User: The target is a DUF433 domain-containing protein from the Terrabacteria group.

Target sequence: MTLTVVAETAPLRENDGVMLVGNTRVPLDTVITVFNQGMTAEEIVCRYPSLNLADVYGTISFYLNHQEEVEIYLEKRRRQSQEIRVMNQTRFDSKVLRDRLLARKTDY

Starting antibody Fv, with heavy (HC) and light (LC) chains each numbered sequentially: VH: EVQLQQSGAELVRPGASVKLSCTASGFTISGYFIHWVKQRPEQGLEWIGRIFPKDSSARYAPKFQDKATITADTSSNTAYLQLSSLTSEDTAVYYCTRFLIDYYLLDLYWGQGTTLTVSS VL: DIQMTQTTSSLSASLGDRVTISCRASQDVKYNLNWYQQKPDGTVKLLIYYADYLQSGVPSRFSGSGSGTDYSLTISNLEQEDIATYFCQQAYRAPFTFGGGTKLEIK

Advisor: All structures and binding effects discussed here come from computational models, not experiments.

User: What does HC Arg50→Ile/LC Tyr53→Asn/LC Tyr92→Phe do?

Advisor: This mutant is predicted to bind worse than the starting design. In that design, HC Arg50 forms a salt bridge with target Glu43, LC Tyr92 rests on target Asn36, and LC Tyr53 only grazes the surface. Isoleucine cannot supply that bridge, but the mutant has no reliable pose to confirm a cause.

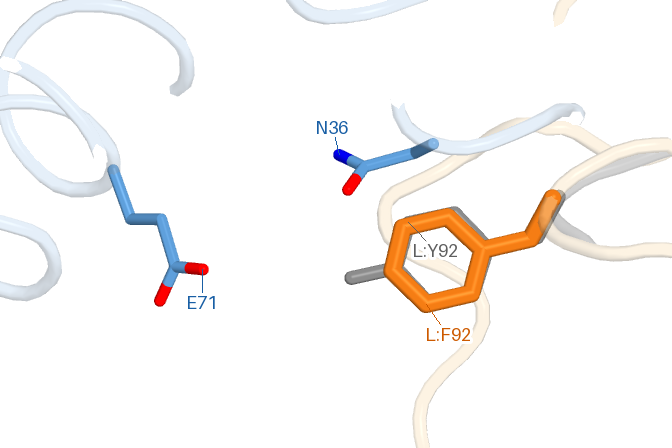
LC Tyr92→Phe near target Asn36 and Glu71, with the old side chain gray, the new one orange and target residues blue. In every panel, a dashed line is a polar contact in that particular model; the text goes by what most predictions agree on, which may be fewer bonds.

User: And LC Leu54→Phe?

Advisor: It is predicted to be neutral. This CDR-L2 leucine has no stable target contact; phenylalanine reaches target Gln89, to no evident advantage. The starting design remains the current lead.

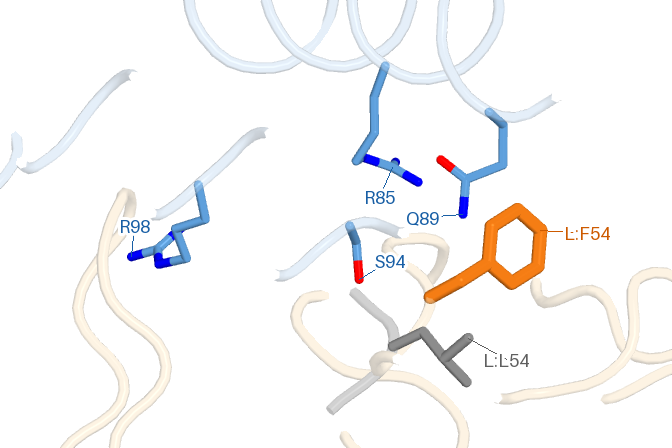
LC Leu54→Phe near target Arg85 and Gln89.

User: How about HC Tyr32→Asp/HC Arg50→Tyr/HC Leu105→Gln/LC Arg93→Gly?

Advisor: Expect a much weaker binder, with no trustworthy pose. The substitutions remove the arginines that bridge to target Glu43 and hydrogen-bond to target Asn36. HC Tyr32 and HC Leu105 have little direct contact to lose, though blame cannot be divided.

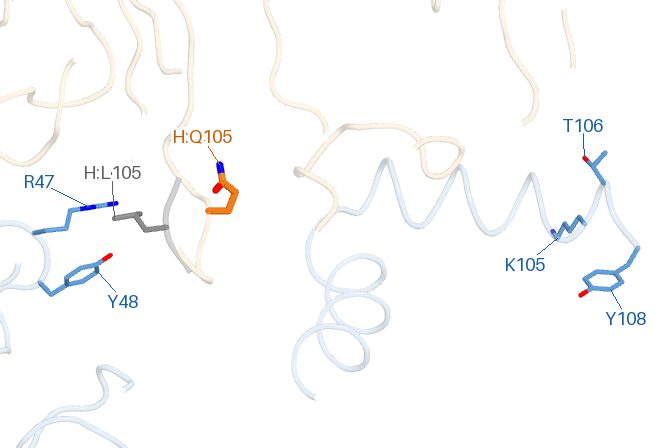
HC Leu105→Gln near target Arg47 and Lys105.

User: What happens with HC Tyr104→Gly?

Advisor: The substitution is predicted to be harmful. This CDR-H3 tyrosine lies against target Pro27, Asp29 and Arg77, also hydrogen-bonding to the last. The mutant's pose is uncertain, but glycine offers neither ring nor hydroxyl, which probably explains the loss.

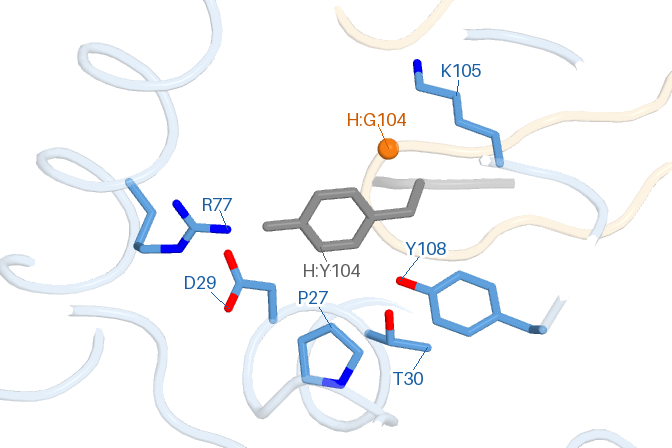
HC Tyr104→Gly, overlaid on the earlier pose, near target Pro27, Asp29 and Arg77.

User: And HC Tyr32→Leu?

Advisor: It is predicted to be strongly deleterious, and no convincing pose emerges. The tyrosine has no persistent target contact, so the interface does not explain this. Its ring may support the shape of CDR-H1.

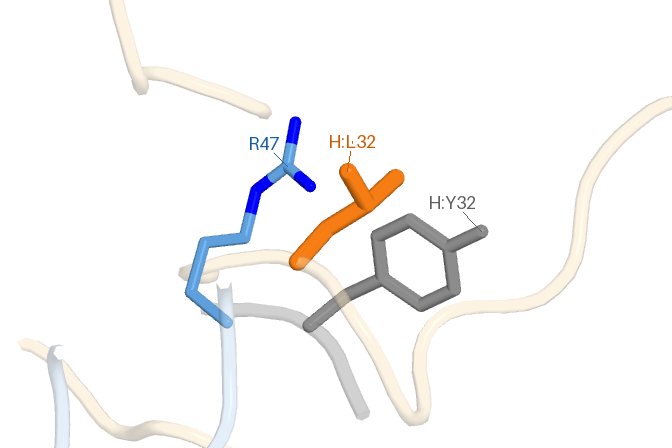
HC Tyr32→Leu near target Arg47.

User: What about LC Tyr53→Arg?

Advisor: This mutant is predicted to bind better and becomes the current lead. The CDR-L2 tyrosine only brushes target Arg78, Ser81 and Arg85. Its replacement sits near target Arg85, a pairing of like charges that would normally repel, so the contacts leave the gain unexplained.

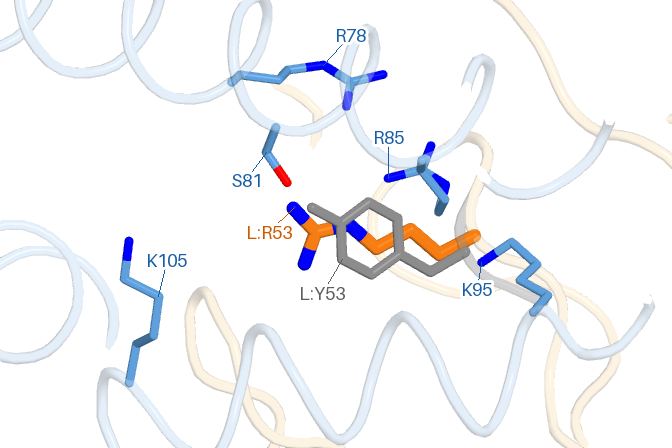
LC Tyr53→Arg near target Arg78, Ser81 and Arg85.

User: How does LC Lys30→Arg compare?

Advisor: It is expected to be a weaker binder than the current lead. The CDR-L1 lysine leans on target Glu71. Arginine keeps that contact and adds a salt bridge, while LC Tyr92 gains a hydrogen bond to the same glutamate. These seemingly favorable contacts do not account for the decline.

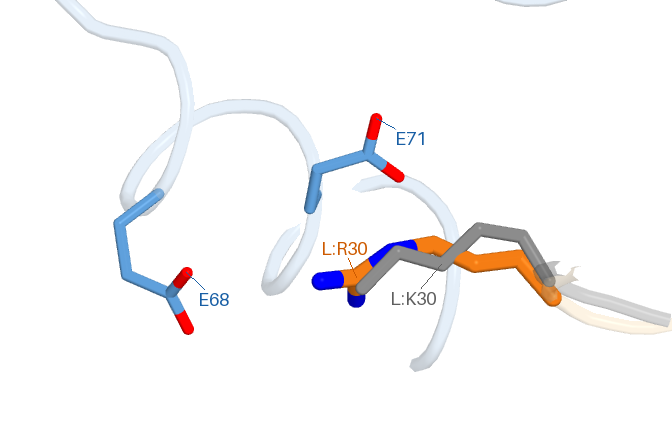
LC Lys30→Arg near target Glu68 and Glu71.

User: And HC Arg50→Phe/HC Arg59→Tyr/LC Tyr49→Arg?

Advisor: The combination is predicted to be very harmful and yields no dependable pose. In the current lead, the HC arginines engage target Glu43 and the backbone of target Gly38, while framework LC Tyr49 has no lasting contact. Uncharged rings plausibly suit this acidic, polar patch poorly.

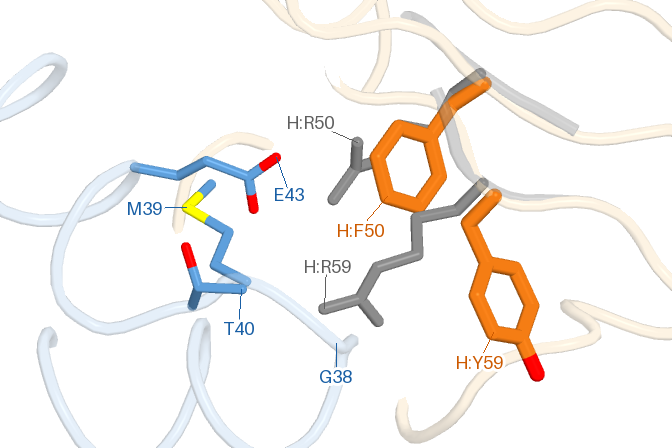
HC Arg50→Phe/HC Arg59→Tyr, overlaid on the earlier pose, near target Gly38 and Glu43.

User: What of HC Phe52→Leu/HC Asp102→Asn/HC Tyr103→Arg/LC Leu54→Met?

Advisor: It is predicted to bind far worse, without a credible pose. HC Phe52 normally covers target Cys46, HC Asp102 hydrogen-bonds to target Tyr48, and HC Tyr103 contacts target Asp29, Arg77 and Arg78; LC Leu54 makes no regular contact. Adding positive charge beside those arginines may hurt, though no substitution is isolated.

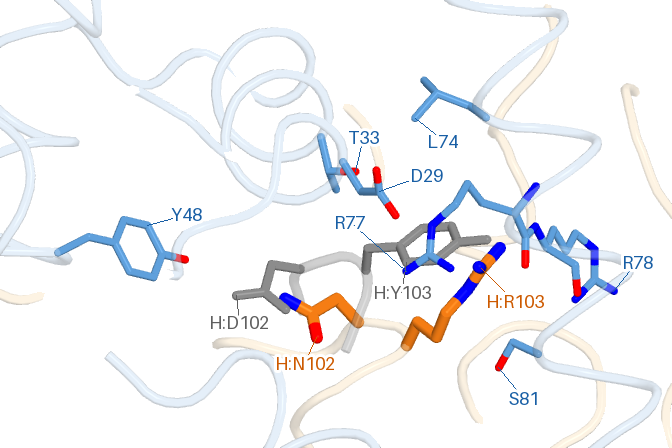
HC Asp102→Asn/HC Tyr103→Arg, overlaid on the earlier pose, near target Tyr48, Arg77 and Arg78.

User: And HC Phe33→Gly?

Advisor: This one is predicted to be deleterious. The CDR-H1 ring sits against target Met39 and Glu43, whereas glycine holds neither. HC Leu100 also loses the methionine, and HC Phe52 moves onto it from target Cys46, apparently without making up for the missing hydrophobic side chain.

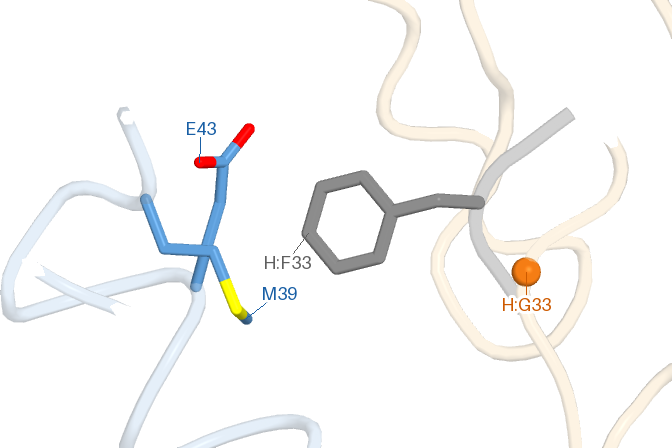
HC Phe33→Gly near target Met39 and Glu43.

User: How does HC Phe52→Leu/LC Tyr50→Phe/LC Arg53→Ile/LC Phe96→Ile fare?

Advisor: A weaker binder is expected. HC Leu52 still reaches target Cys46, but LC Phe50 loosens the packing on target Arg78, LC Ile53 merely skims target Arg85, and LC Ile96 loses target Gln37. Thinner light-chain packing may contribute, as may lost CDR-H3 hydrogen bonds.

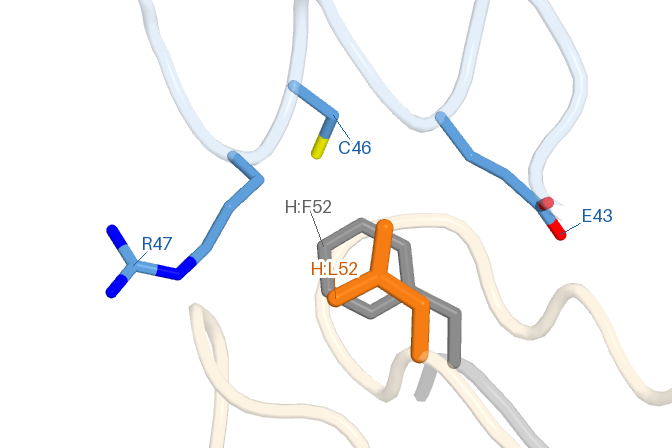
HC Phe52→Leu near target Glu43 and Cys46.

User: What about HC Arg50→Lys?

Advisor: It is predicted to bind much worse, despite keeping the charge. Lysine loses the salt bridge to target Glu43, and although HC Arg59 takes it over, that does not compensate. This CDR-H2 position seems to need arginine's longer reach and broad guanidinium group.

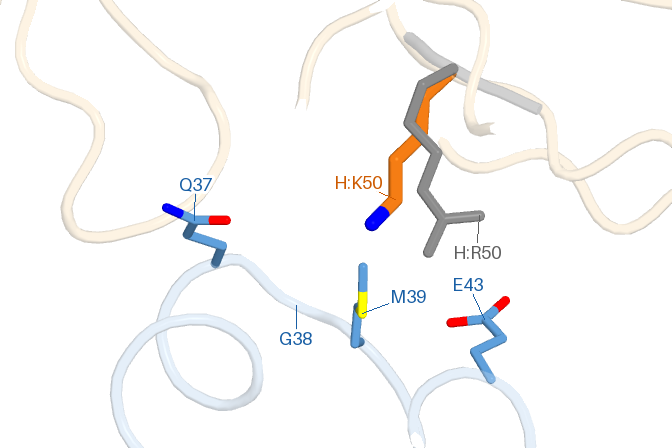
HC Arg50→Lys near target Gly38 and Glu43.

User: And HC Phe33→Leu/HC Leu100→Tyr/HC Ile101→Glu/LC Arg53→Tyr?

Advisor: Together they are predicted to be harmful. HC Leu33 keeps target Met39, HC Glu101 bridges to target Arg47, and LC Tyr53 meets target Gln82. However, HC Tyr100 loses leucine's packing against target Met39 and Arg47, and the whole pose moves, so the cause is hard to assign.

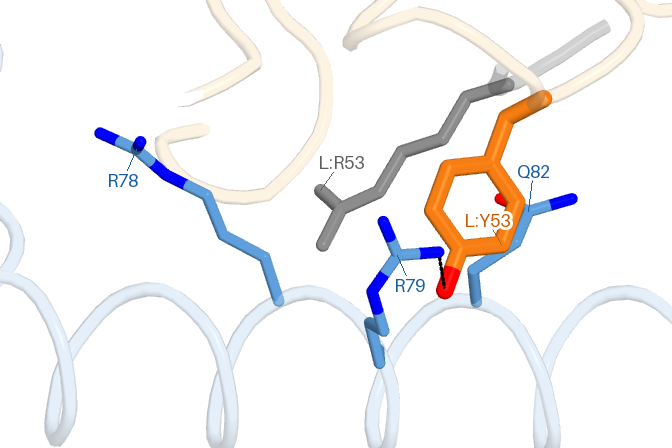
LC Arg53→Tyr, with the old binder overlaid on the new pose, near target Arg78 and Gln82.

User: What does HC Asp55→Leu/HC Ile101→Asp/HC Tyr103→Gly do?

Advisor: The set is predicted to be beneficial, and all three substitutions enter the current lead. HC Leu55 replaces a negative charge beside target Glu43 with packing on target Glu42, Glu43 and Cys46. HC Asp101 retains the backbone hydrogen bond to target Gln37, while HC Gly103 gives up tyrosine's contacts. Relieved repulsion is a plausible but unproven explanation.

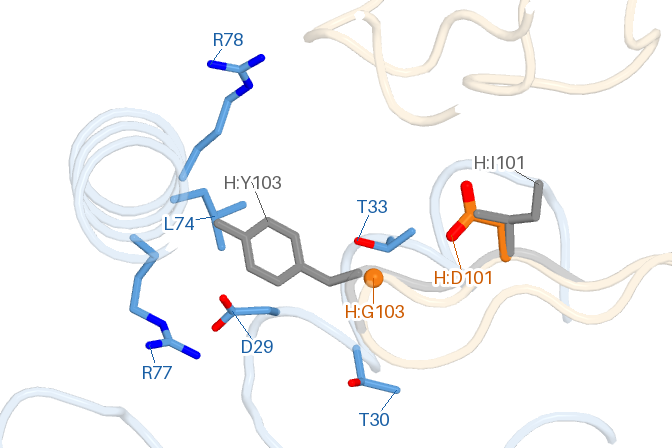
HC Ile101→Asp/HC Tyr103→Gly near target Asp29, Arg77 and Arg78.

User: And HC Phe33→Leu/LC Lys30→Arg/LC Arg53→Tyr/LC Ala94→Leu?

Advisor: This is expected to be a stronger binder and becomes the current lead. HC Leu33 holds target Met39, LC Arg30 bridges to target Glu68 and Glu75, and LC Leu94 covers target Gln37 and Gly38, outreaching alanine. LC Tyr53 replaces a like-charge pairing with hydrogen bonds to the backbone of target Arg78 and Gln82. HC Asp101 also gains a bridge to target Arg78. Since LC Arg30 alone is predicted to be harmful, context probably matters.

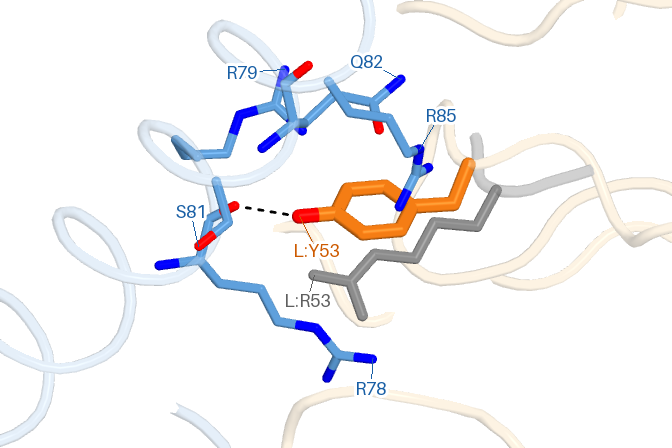
LC Arg53→Tyr near target Arg78, Gln82 and Arg85.

User: How about HC Gly31→Gln/HC Leu33→Trp/LC Tyr53→Glu/LC Leu94→Ser?

Advisor: It is predicted to bind far worse. HC Gln31 and HC Trp33 add hydrogen bonds to the target, and LC Glu53 bridges to target Arg78 and Arg85. Yet tyrosine's bonds to the target backbone disappear, as does leucine's packing on target Gln37 and Gly38. Those losses may outweigh the new polar contacts.

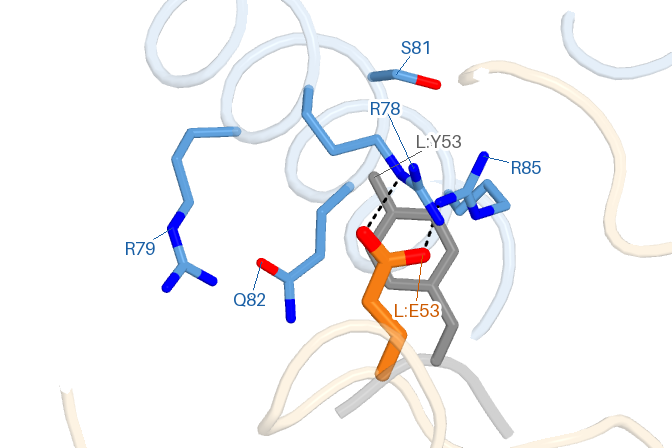
LC Tyr53→Glu near target Arg78 and Arg85.

User: And HC Gly31→Ala/HC Gly103→Lys/LC Tyr50→His/LC Leu94→Tyr?

Advisor: The predicted effect is severely deleterious. HC Ala31 hydrogen-bonds to target Arg47, and LC Tyr94 keeps target Gly38. But HC Lys103 loses glycine's backbone bond to target Arg78, LC His50 hardly reaches that arginine, and HC Asp101 no longer bridges to it. A weakened hold on target Arg78 is a likely contributor.

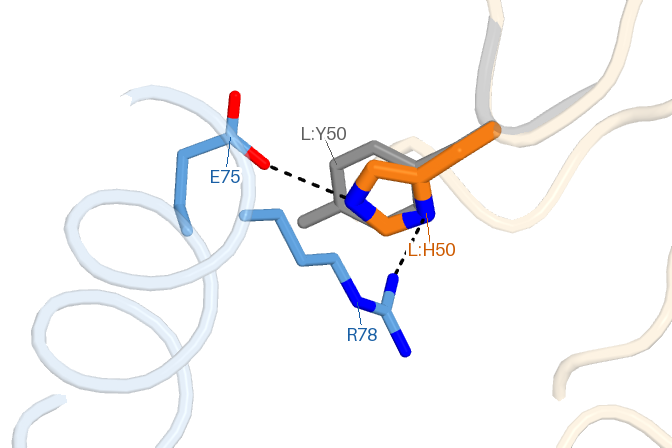
LC Tyr50→His, with the old binder overlaid on the new pose, near target Glu75 and Arg78.

User: Which design is best overall, and what does this target want?

Advisor: The best carries HC Phe33→Leu/HC Asp55→Leu/HC Ile101→Asp/HC Tyr103→Gly/LC Lys30→Arg/LC Ala94→Leu, with LC Tyr53 restored. It is predicted to bind far better than the starting design, with a confidently modelled interface.

Its sequence: VH: EVQLQQSGAELVRPGASVKLSCTASGFTISGYLIHWVKQRPEQGLEWIGRIFPKLSSARYAPKFQDKATITADTSSNTAYLQLSSLTSEDTAVYYCTRFLDDGYLLDLYWGQGTTLTVSS VL: DIQMTQTTSSLSASLGDRVTISCRASQDVRYNLNWYQQKPDGTVKLLIYYADYLQSGVPSRFSGSGSGTDYSLTISNLEQEDIATYFCQQAYRLPFTFGGGTKLEIK

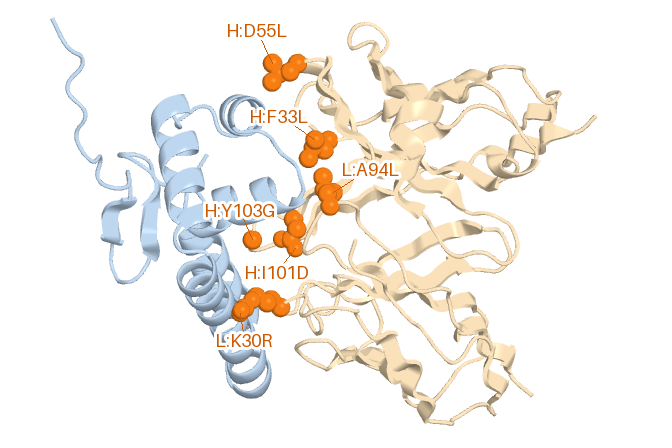
The final complex, with the target pale blue, the binder pale orange and side chains differing from the start as orange spheres.

The predictions favor arginine at HC 50, facing target Glu43, and tyrosine at HC 104, against target Pro27, Asp29 and Arg77. They also favor hydrophobic cover: HC Leu33 and HC Leu100 on target Met39, HC Phe52 and HC Leu55 around target Cys46, and LC Leu94 and LC Phe96 on target Gln37.

In the best design, target Arg78 is held by acidic HC Asp101, the backbone of HC Gly103, and LC Tyr50 and LC Tyr53, while LC Arg30 and LC Arg93 meet acidic target Glu68, Glu71 and Glu75. Support for these comes from combined substitutions and modelled contacts, so individual contributions are uncertain.

The predictions argue against replacing HC Arg50, even with lysine, reducing HC 33 or HC 104 to glycine, or disturbing HC Tyr32. Basic residues at HC 103 appear only in mutants predicted to bind much worse, and an extra salt bridge alone does not ensure better predicted binding.